Tuning a nanobody against a PTS EIIB domain

The target is a PTS EIIB type-3 domain-containing protein from Bacillota. Its site combines helix residues, mostly near the C-terminus, with the N-terminus and neighbouring loops. The binder is a nanobody, and both chains are numbered sequentially, without an antibody numbering scheme.

Target sequence: MLNIVLLCQFGASTGMLAERIKTAAAKRGEEAIVNAYSFSRIRDVIDGADVILLGPQIRFQKAALEKEYADKGVPFTVIDTQAYGMLNGDRIYSDAKARIEEYNKG

Starting nanobody: QVKLQESGGGLVQPGESLTLSCAVSVRRLRFLVLGWYRQAPGKQREMVASISRDGSTNYLDSVKGRFTVSRDNTKNTVKLQMNSLKPEDTAIYYCNAASVFVESKSDYWGQGTQVTVSS

Backbone model:
Amino acid sequence: MLNIVLLCQFGASTGMLAERIKTAAAKRGEEAIVNAYSFSRIRDVIDGADVILLGPQIRFQKAALEKEYADKGVPFTVIDTQAYGMLNGDRIYSDAKARIEEYNKG
Amino acid sequence: QVKLQESGGGLVQPGESLTLSCAVSVRRLRFLVLGWYRQAPGKQREMVASISRDGSTNYLDSVKGRFTVSRDNTKNTVKLQMNSLKPEDTAIYYCNAASVFVESKSDYWGQGTQVTVSS
């Protein structure tokens, strides 16, 4: 079961997006846990995450967060702005998987 | 590039044991399903054992109770403990890794290690 963590500028206002991503996984015969948090909660939620998805509003935080949490071995990616606005769970899930596979190869 | 390297093969007598090991060059082994396959001369390659992300295992019926597959996600290794070896187990043994994602077509193979059980 894949653990996907969404980090946003504000609290868990993206529940519908989380459900769309979970549905995208299920359509592919894959199972995911998807939860959204304020990016300020990263320390509490990064343990156990398979991938961190950053909302586009906090894209500029990626480099600093990757550096700070480098020892956790968790890939980060920024959600595409259009996919975020349209709640395109399929695109976001596909991009998350691609990031994981890229990361794993080194 | 994902690389798999087997070790531990060799020549043994019936009833003896061998441990095969496979080192997998990835950052996180937990994104892979791992397994062992074998191919004897003149036969098709067959799955011997597999181990999923959650540790669930599957075995070829003829090796159940004799072989044990295990994974170590901290050392990025997968092992095959082969007990009570028989001449019929003689084959080239291959380590295999596949993505945990059903949609992915990424499948990686080692070069193989020979196991020979004298008759």

Every structure and outcome here is computed, and none has been tested experimentally. All mutations are in the binder. Each mutant is made from and compared with the baseline, the best design so far.

Problem: How would you describe the predicted impact of Arg27Tyr/Phe31Ile/Phe101Tyr on binding?

Solution: Strongly negative, most likely. In the baseline, binder Arg27 lies against the target's C-terminal end, Phe31 against target Asp50, Ile100 and Asn104, and Phe101 against target Leu2, Glu30, Lys97, Ile100 and Glu101. The mutant has no reliable pose, so the damage cannot be traced to one mutation.

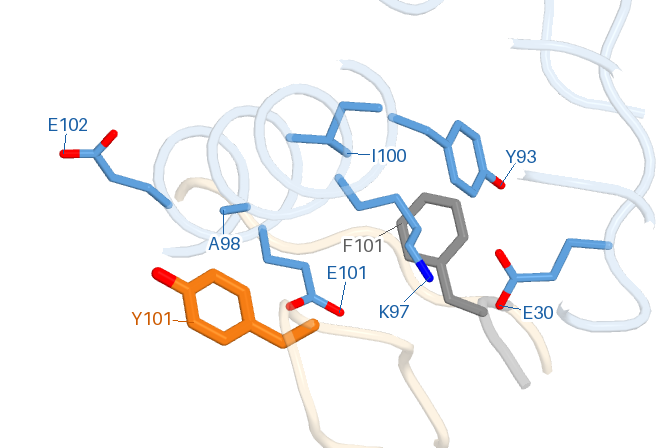
Phe101Tyr laid onto the baseline pose near target Glu30, Lys97, Ile100 and Glu101, with the old side chain gray, the new one orange and target residues blue. Dashes in these pictures mark polar contacts in a single prediction; only those that persist from model to model count as bonds in the text.

Problem: Give a verdict on Arg27Tyr/Arg28Asn: is predicted binding tighter, looser or the same?

Solution: Looser. In CDR1, Tyr27 preserves the packing on target Tyr103, Asn104 and Gly106 but loses the hydrogen bond to the Tyr103 backbone. Asn28 loses the one to target Gly73, perhaps because it is too short. Either loss could contribute.

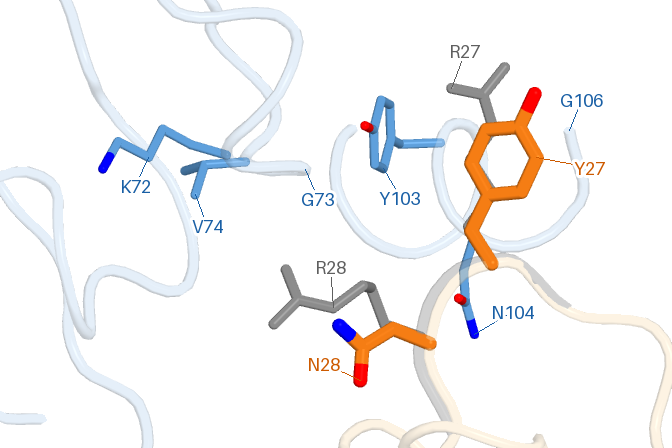
Arg27Tyr/Arg28Asn beside target Gly73, Tyr103, Asn104 and Gly106.

Problem: Is Val100Ile expected to strengthen the binder's hold on the target?

Solution: Yes, it is predicted to strengthen binding, and this mutant becomes the baseline. Val100 in CDR3 has no stable target contact, whereas isoleucine just grazes target Leu2. The extra carbon may improve hydrophobic fit, though so faint a contact explains little.

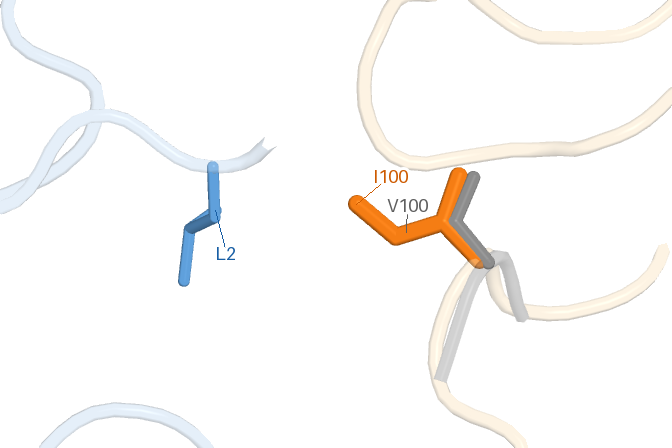
Val100Ile beside target Leu2.

Problem: Categorise the prediction for Arg30Tyr/Arg53Tyr/Glu103Gln: affinity-enhancing, affinity-reducing or affinity-neutral.

Solution: Sharply affinity-reducing in the model, with no dependable pose. Binder Arg30 in CDR1 and Arg53 in CDR2 normally form salt bridges with target Asp50, while Glu103 in CDR3 pairs with target Arg28 and Lys97. The replacements are all neutral, so lost charge pairing is a plausible cause.

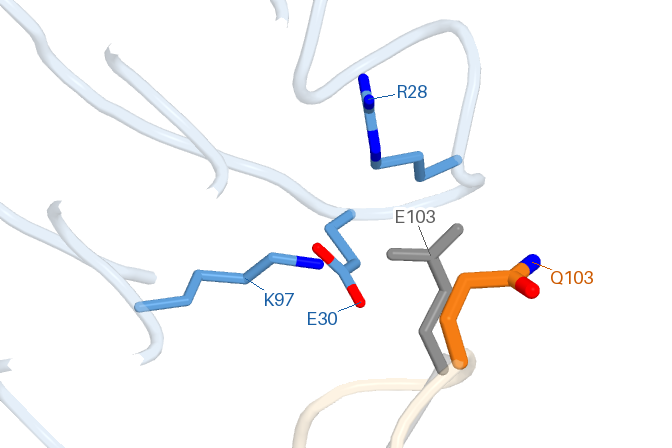
Glu103Gln near target Arg28, Glu30 and Lys97.

Problem: What impact is Ala98Leu/Val102Leu/Ser104Gly predicted to have on binding?

Solution: Very negative, most likely. Binder position 98 makes no lasting target contact either way, and Leu102 adds packing on target Gly29. However, Gly104 lacks the hydroxyl that bonds to target Glu101, and binder Glu103 loses its backbone hydrogen bond to target Glu30. Together the mutations may unsettle CDR3.

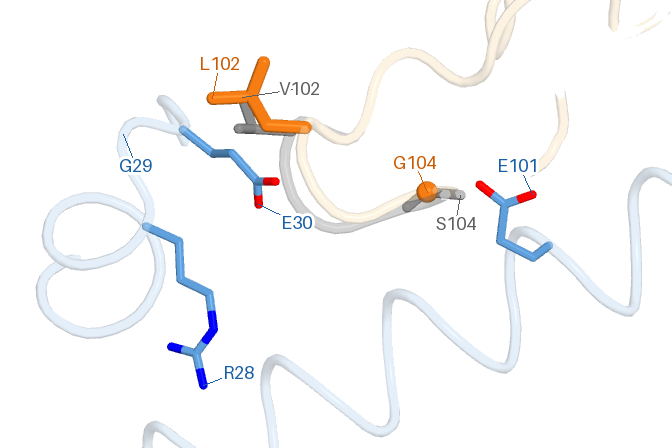
Val102Leu/Ser104Gly near target Gly29, Glu30 and Glu101.

Problem: Should Val26Thr/Arg27Gln/Arg30Thr give tighter, looser or unchanged binding?

Solution: Looser, by prediction. Thr26 trades packing on target Asn104 for hydrogen bonds, while Gln27 keeps its packing but loses its hydrogen bonds to the target's C-terminal end. Thr30 gives up the salt bridge to target Asp50, and binder Arg28 picks one up. The new contacts apparently do not repay the losses.

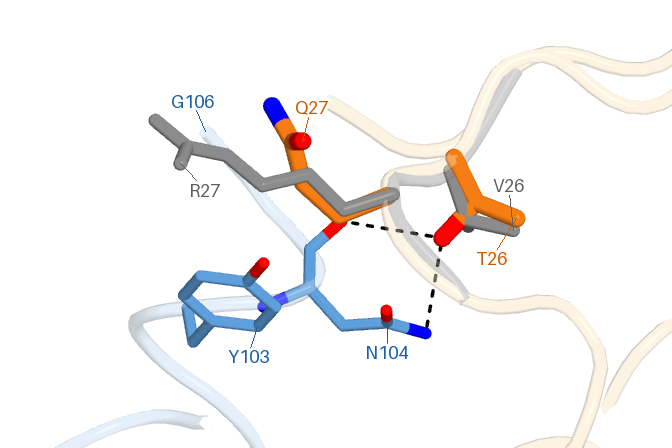
Val26Thr/Arg27Gln beside target Tyr103, Asn104 and Gly106.

Problem: Does Val26Leu strengthen the modelled hold on the target?

Solution: No, predicted binding gets much weaker. Leucine reaches target Lys105 as well as Asn104, but binder Arg27 comes off target Gly106, Phe31 comes off target Asn104, and Glu103 loses its backbone bond to target Glu30. The larger side chain seems to shift the binder at its neighbours' expense.

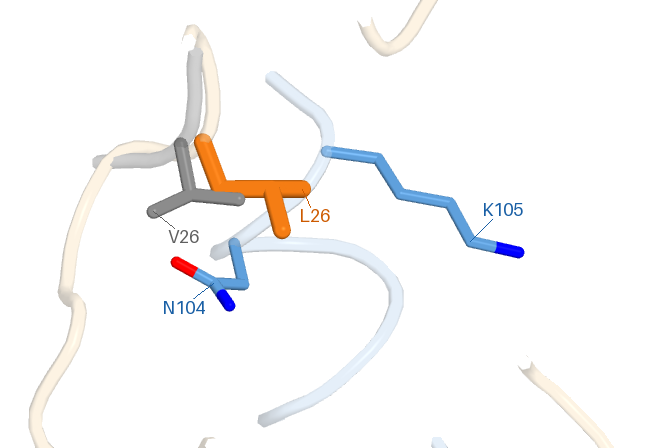
Val26Leu beside target Asn104 and Lys105.

Problem: Is Arg30Lys/Glu103Asp/Ser106Glu predicted to be affinity-enhancing, affinity-reducing or affinity-neutral?

Solution: Affinity-enhancing in the model, so all three mutations enter the baseline. Lys30 preserves the salt bridge to target Asp50. Asp103 keeps the one to target Lys97, but loses its contacts with target Arg28 and sits near the like-charged Glu30. Glu106, where serine had no stable contact, pairs with target Lys105 and rests against target Glu101 despite their shared charge. That new salt bridge may help, but its contribution is not isolated.

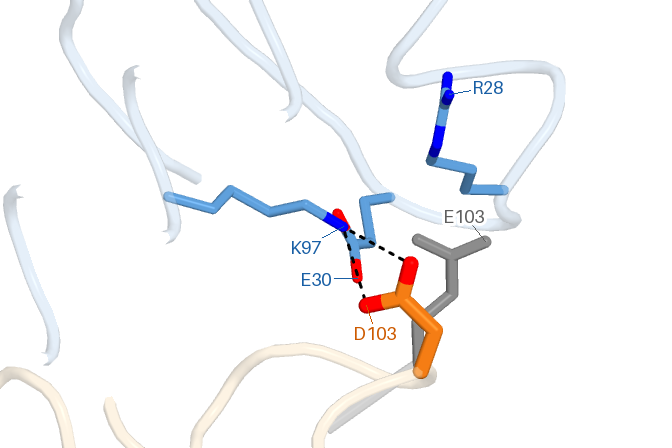
Glu103Asp near target Arg28, Glu30 and Lys97.

Problem: How would you describe the expected impact of Asp103Tyr/Tyr108Val?

Solution: Strongly negative for binding, most likely. Binder Tyr103 cannot replace the salt bridge to target Lys97, and Val108 loses a glancing contact with target Lys105. Binder Glu106 also parts from target Glu101 and Lys105, suggesting that this stretch of CDR3 loses its footing.

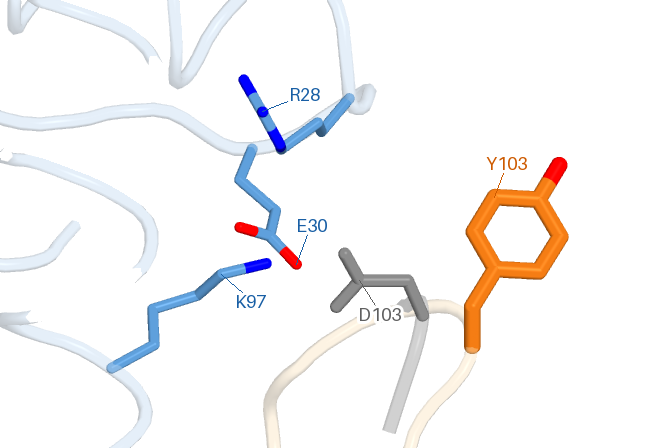
Asp103Tyr near target Arg28, Glu30 and Lys97.

Problem: Give a verdict on Arg27Asn/Ser104Asn: tighter, looser or the same in the model?

Solution: Much looser, as predicted binding goes. Binder Asn27 retains the hydrogen bonds but stops packing on target Asn104 and Gly106. Binder Asn104 still bonds to target Glu101, although Glu106 leaves that residue and Tyr108 gains a hydrogen bond to target Lys105. Lost packing may matter, but the contacts do not fully explain so large a drop.

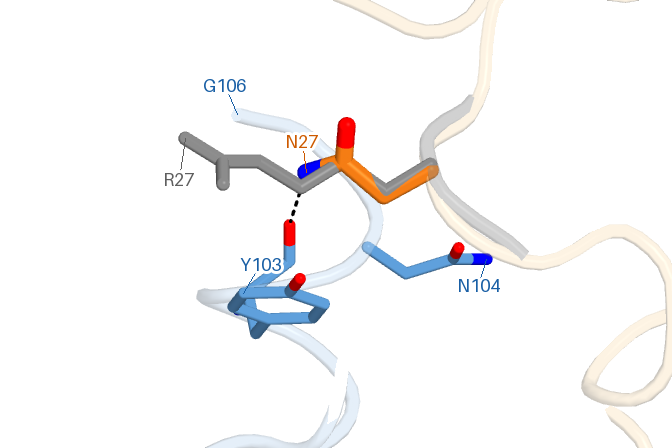
Arg27Asn beside target Tyr103, Asn104 and Gly106.

Problem: Is Arg27Met predicted to strengthen how the binder holds on?

Solution: No, predicted binding stays roughly where it was, and the baseline keeps Arg27. Methionine loses the hydrogen bond to the target's Tyr103 backbone but preserves packing on Tyr103, Asn104 and Gly106, along with its own backbone bonds to Asn104. This suggests that a long, flexible side chain matters more here than charge.

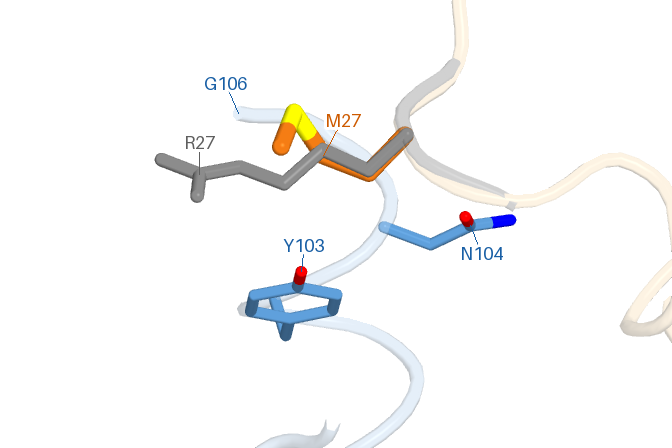
Arg27Met beside target Tyr103, Asn104 and Gly106.

Problem: Categorise the computed effect of Val33Ile: affinity-enhancing, affinity-reducing or affinity-neutral.

Solution: About affinity-neutral in the model, and Val33 stays. Neither side chain at this CDR1 position makes stable contact with the target, so a conservative swap probably has little to alter.

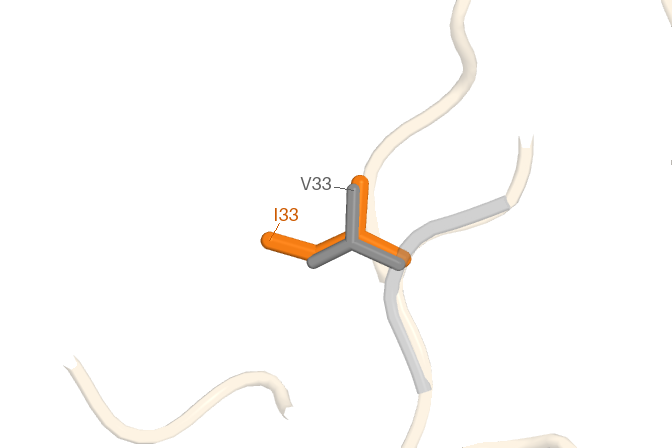
Val33Ile, with no target residue close enough to draw.

Problem: What is the predicted impact of Val26Ser/Arg53His on binding?

Solution: Severely negative, most likely. Serine offers less surface than valine to target Asn104, and histidine, shorter than arginine and mostly neutral, is a poor partner for target Asp50. Both explanations are inferences, since the mutant settles into no trustworthy pose.

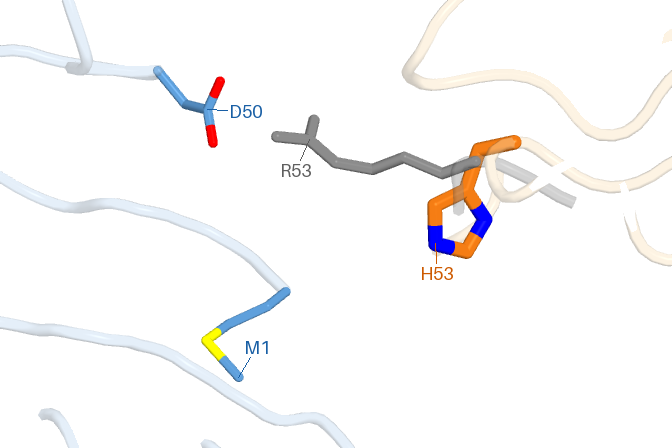
Arg53His near target Met1 and Asp50.

Problem: Does the prediction for Phe31Asn/Asp103Glu come out tighter, looser or the same?

Solution: Far looser in predicted binding. Where Phe31 spans target Asp50, Ile100 and Asn104, asparagine packs only on Ile100. Glu103 pairs with target Arg28 instead of Lys97, and binder Arg28 gains packing on target Tyr103. Earlier baselines tolerate Glu103, making the lost ring the likelier cause, though it is not tested alone.

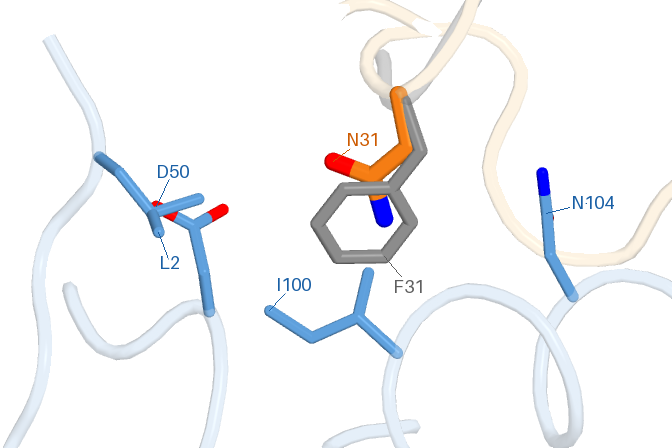
Phe31Asn near target Leu2, Asp50, Ile100 and Asn104.

Problem: Should Leu32Asn/Ala98Arg strengthen the hold on the target?

Solution: Yes, predicted binding strengthens, and both mutations join the baseline. Leu32 in CDR1 only brushes target Asn104, whereas asparagine hydrogen bonds to it, amide matching amide. Arg98, like alanine, makes no lasting target contact, but an indirect contribution remains possible.

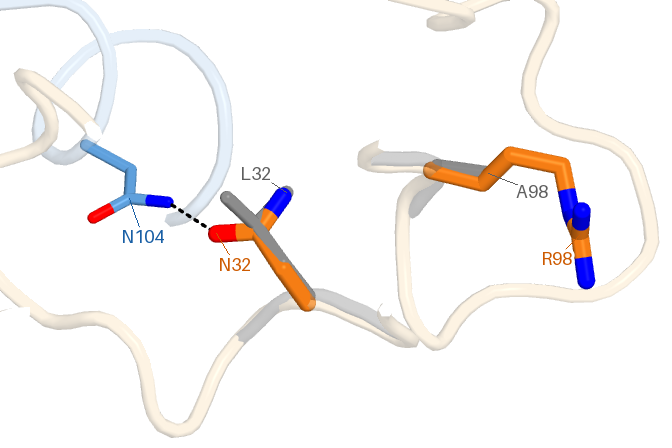
Leu32Asn/Ala98Arg, with target Asn104.

Problem: Is the modelled effect of Phe101Leu affinity-enhancing, affinity-reducing or affinity-neutral?

Solution: Affinity-reducing, by prediction. Leucine still packs on target Leu2, Lys97 and Glu101 but misses Glu30 and Ile100, and binder Val102 loses its backbone bond to target Glu30. The broad ring appears to fill this patch better and steady the adjoining backbone.

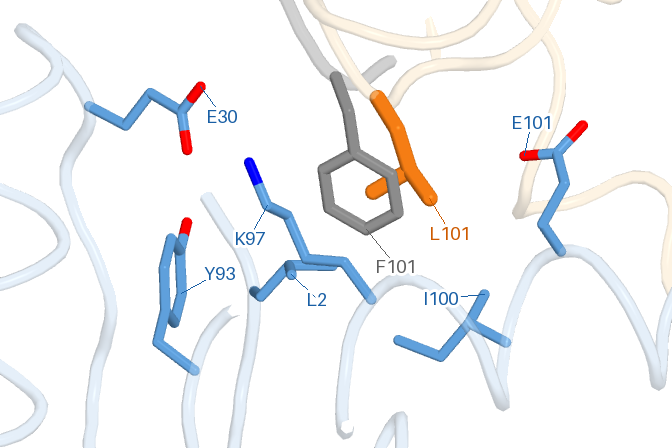
Phe101Leu among target Leu2, Glu30, Lys97, Ile100 and Glu101.

Problem: How would you describe the predicted impact of Asn32Phe?

Solution: Negative for binding, most likely. Phenylalanine cannot keep the hydrogen bond to target Asn104. Binder Val26 and Arg27 also lose contacts with that residue, and framework Val2 leaves target Lys105. New contacts from binder Arg27 to target Gly106, and from binder Arg28 to target Asp50 and Pro75, apparently do not compensate. A small polar side chain seems to suit this spot.

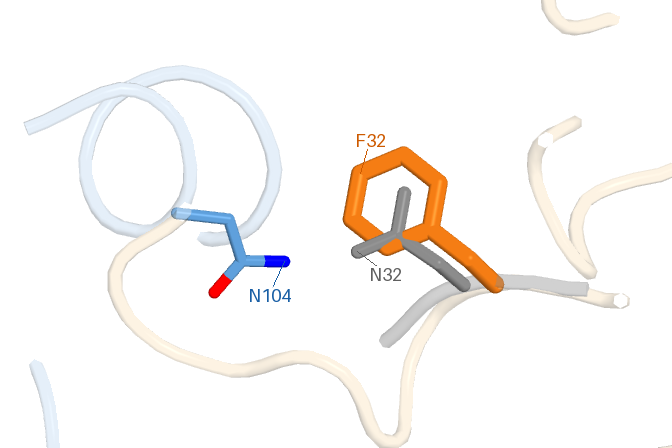
Asn32Phe near target Asn104.

Problem: Give a verdict on Lys30Gln/Arg53Ser: is binding expected to be tighter, looser or the same?

Solution: Looser, in the model. Both neutral replacements lose their salt bridges to target Asp50, and binder Arg28 loses a hydrogen bond to the target's Lys72 backbone. Positive charge around Asp50 appears useful, although the two positions are not separated.

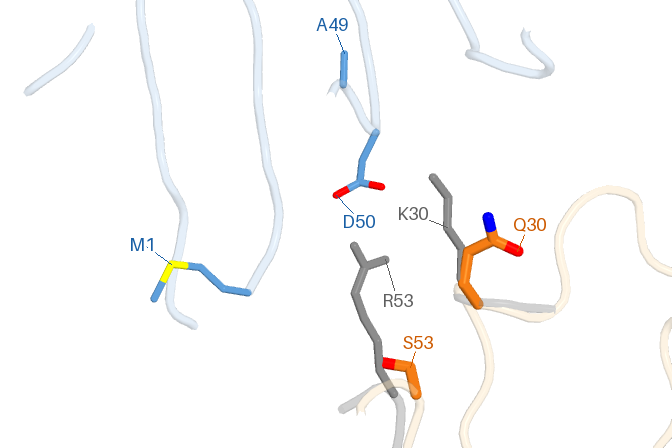
Lys30Gln/Arg53Ser near target Met1, Ala49 and Asp50.

The best design is the last baseline, Arg30Lys/Leu32Asn/Ala98Arg/Val100Ile/Glu103Asp/Ser106Glu. It has a confidently modelled interface and is predicted to bind far better than the start, although the salt bridge from binder Glu106 to target Lys105 does not persist in it.

Final nanobody: QVKLQESGGGLVQPGESLTLSCAVSVRRLKFNVLGWYRQAPGKQREMVASISRDGSTNYLDSVKGRFTVSRDNTKNTVKLQMNSLKPEDTAIYYCNARSIFVDSKEDYWGQGTQVTVSS

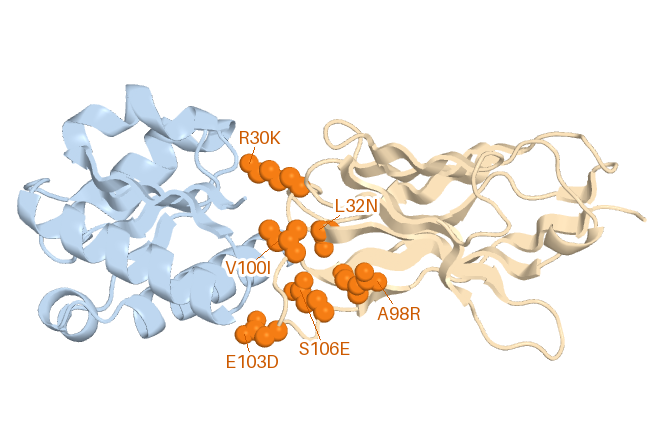
The final complex, with the target pale blue, the binder pale orange and side chains that differ from the start as orange spheres.

For this target, the predictions favor a close CDR1 fit around target Asn104: compact valine at binder position 26, long arginine or methionine at 27, phenylalanine at 31 and hydrogen-bonding asparagine at 32. Binder Arg28 reaches the target's backbone at Lys72 and Gly73, while positive side chains at binder positions 30 and 53 pair with target Asp50.

In CDR3, they favor isoleucine at 100, phenylalanine at 101, an acid at 103 facing target Lys97, and serine at 104 bonding to target Glu101. Single mutations argue against leucine at binder positions 26 and 101 and phenylalanine at 32. Combined mutations argue, less directly, against neutralising the salt bridges, shortening residue 27 or removing the ring at 31.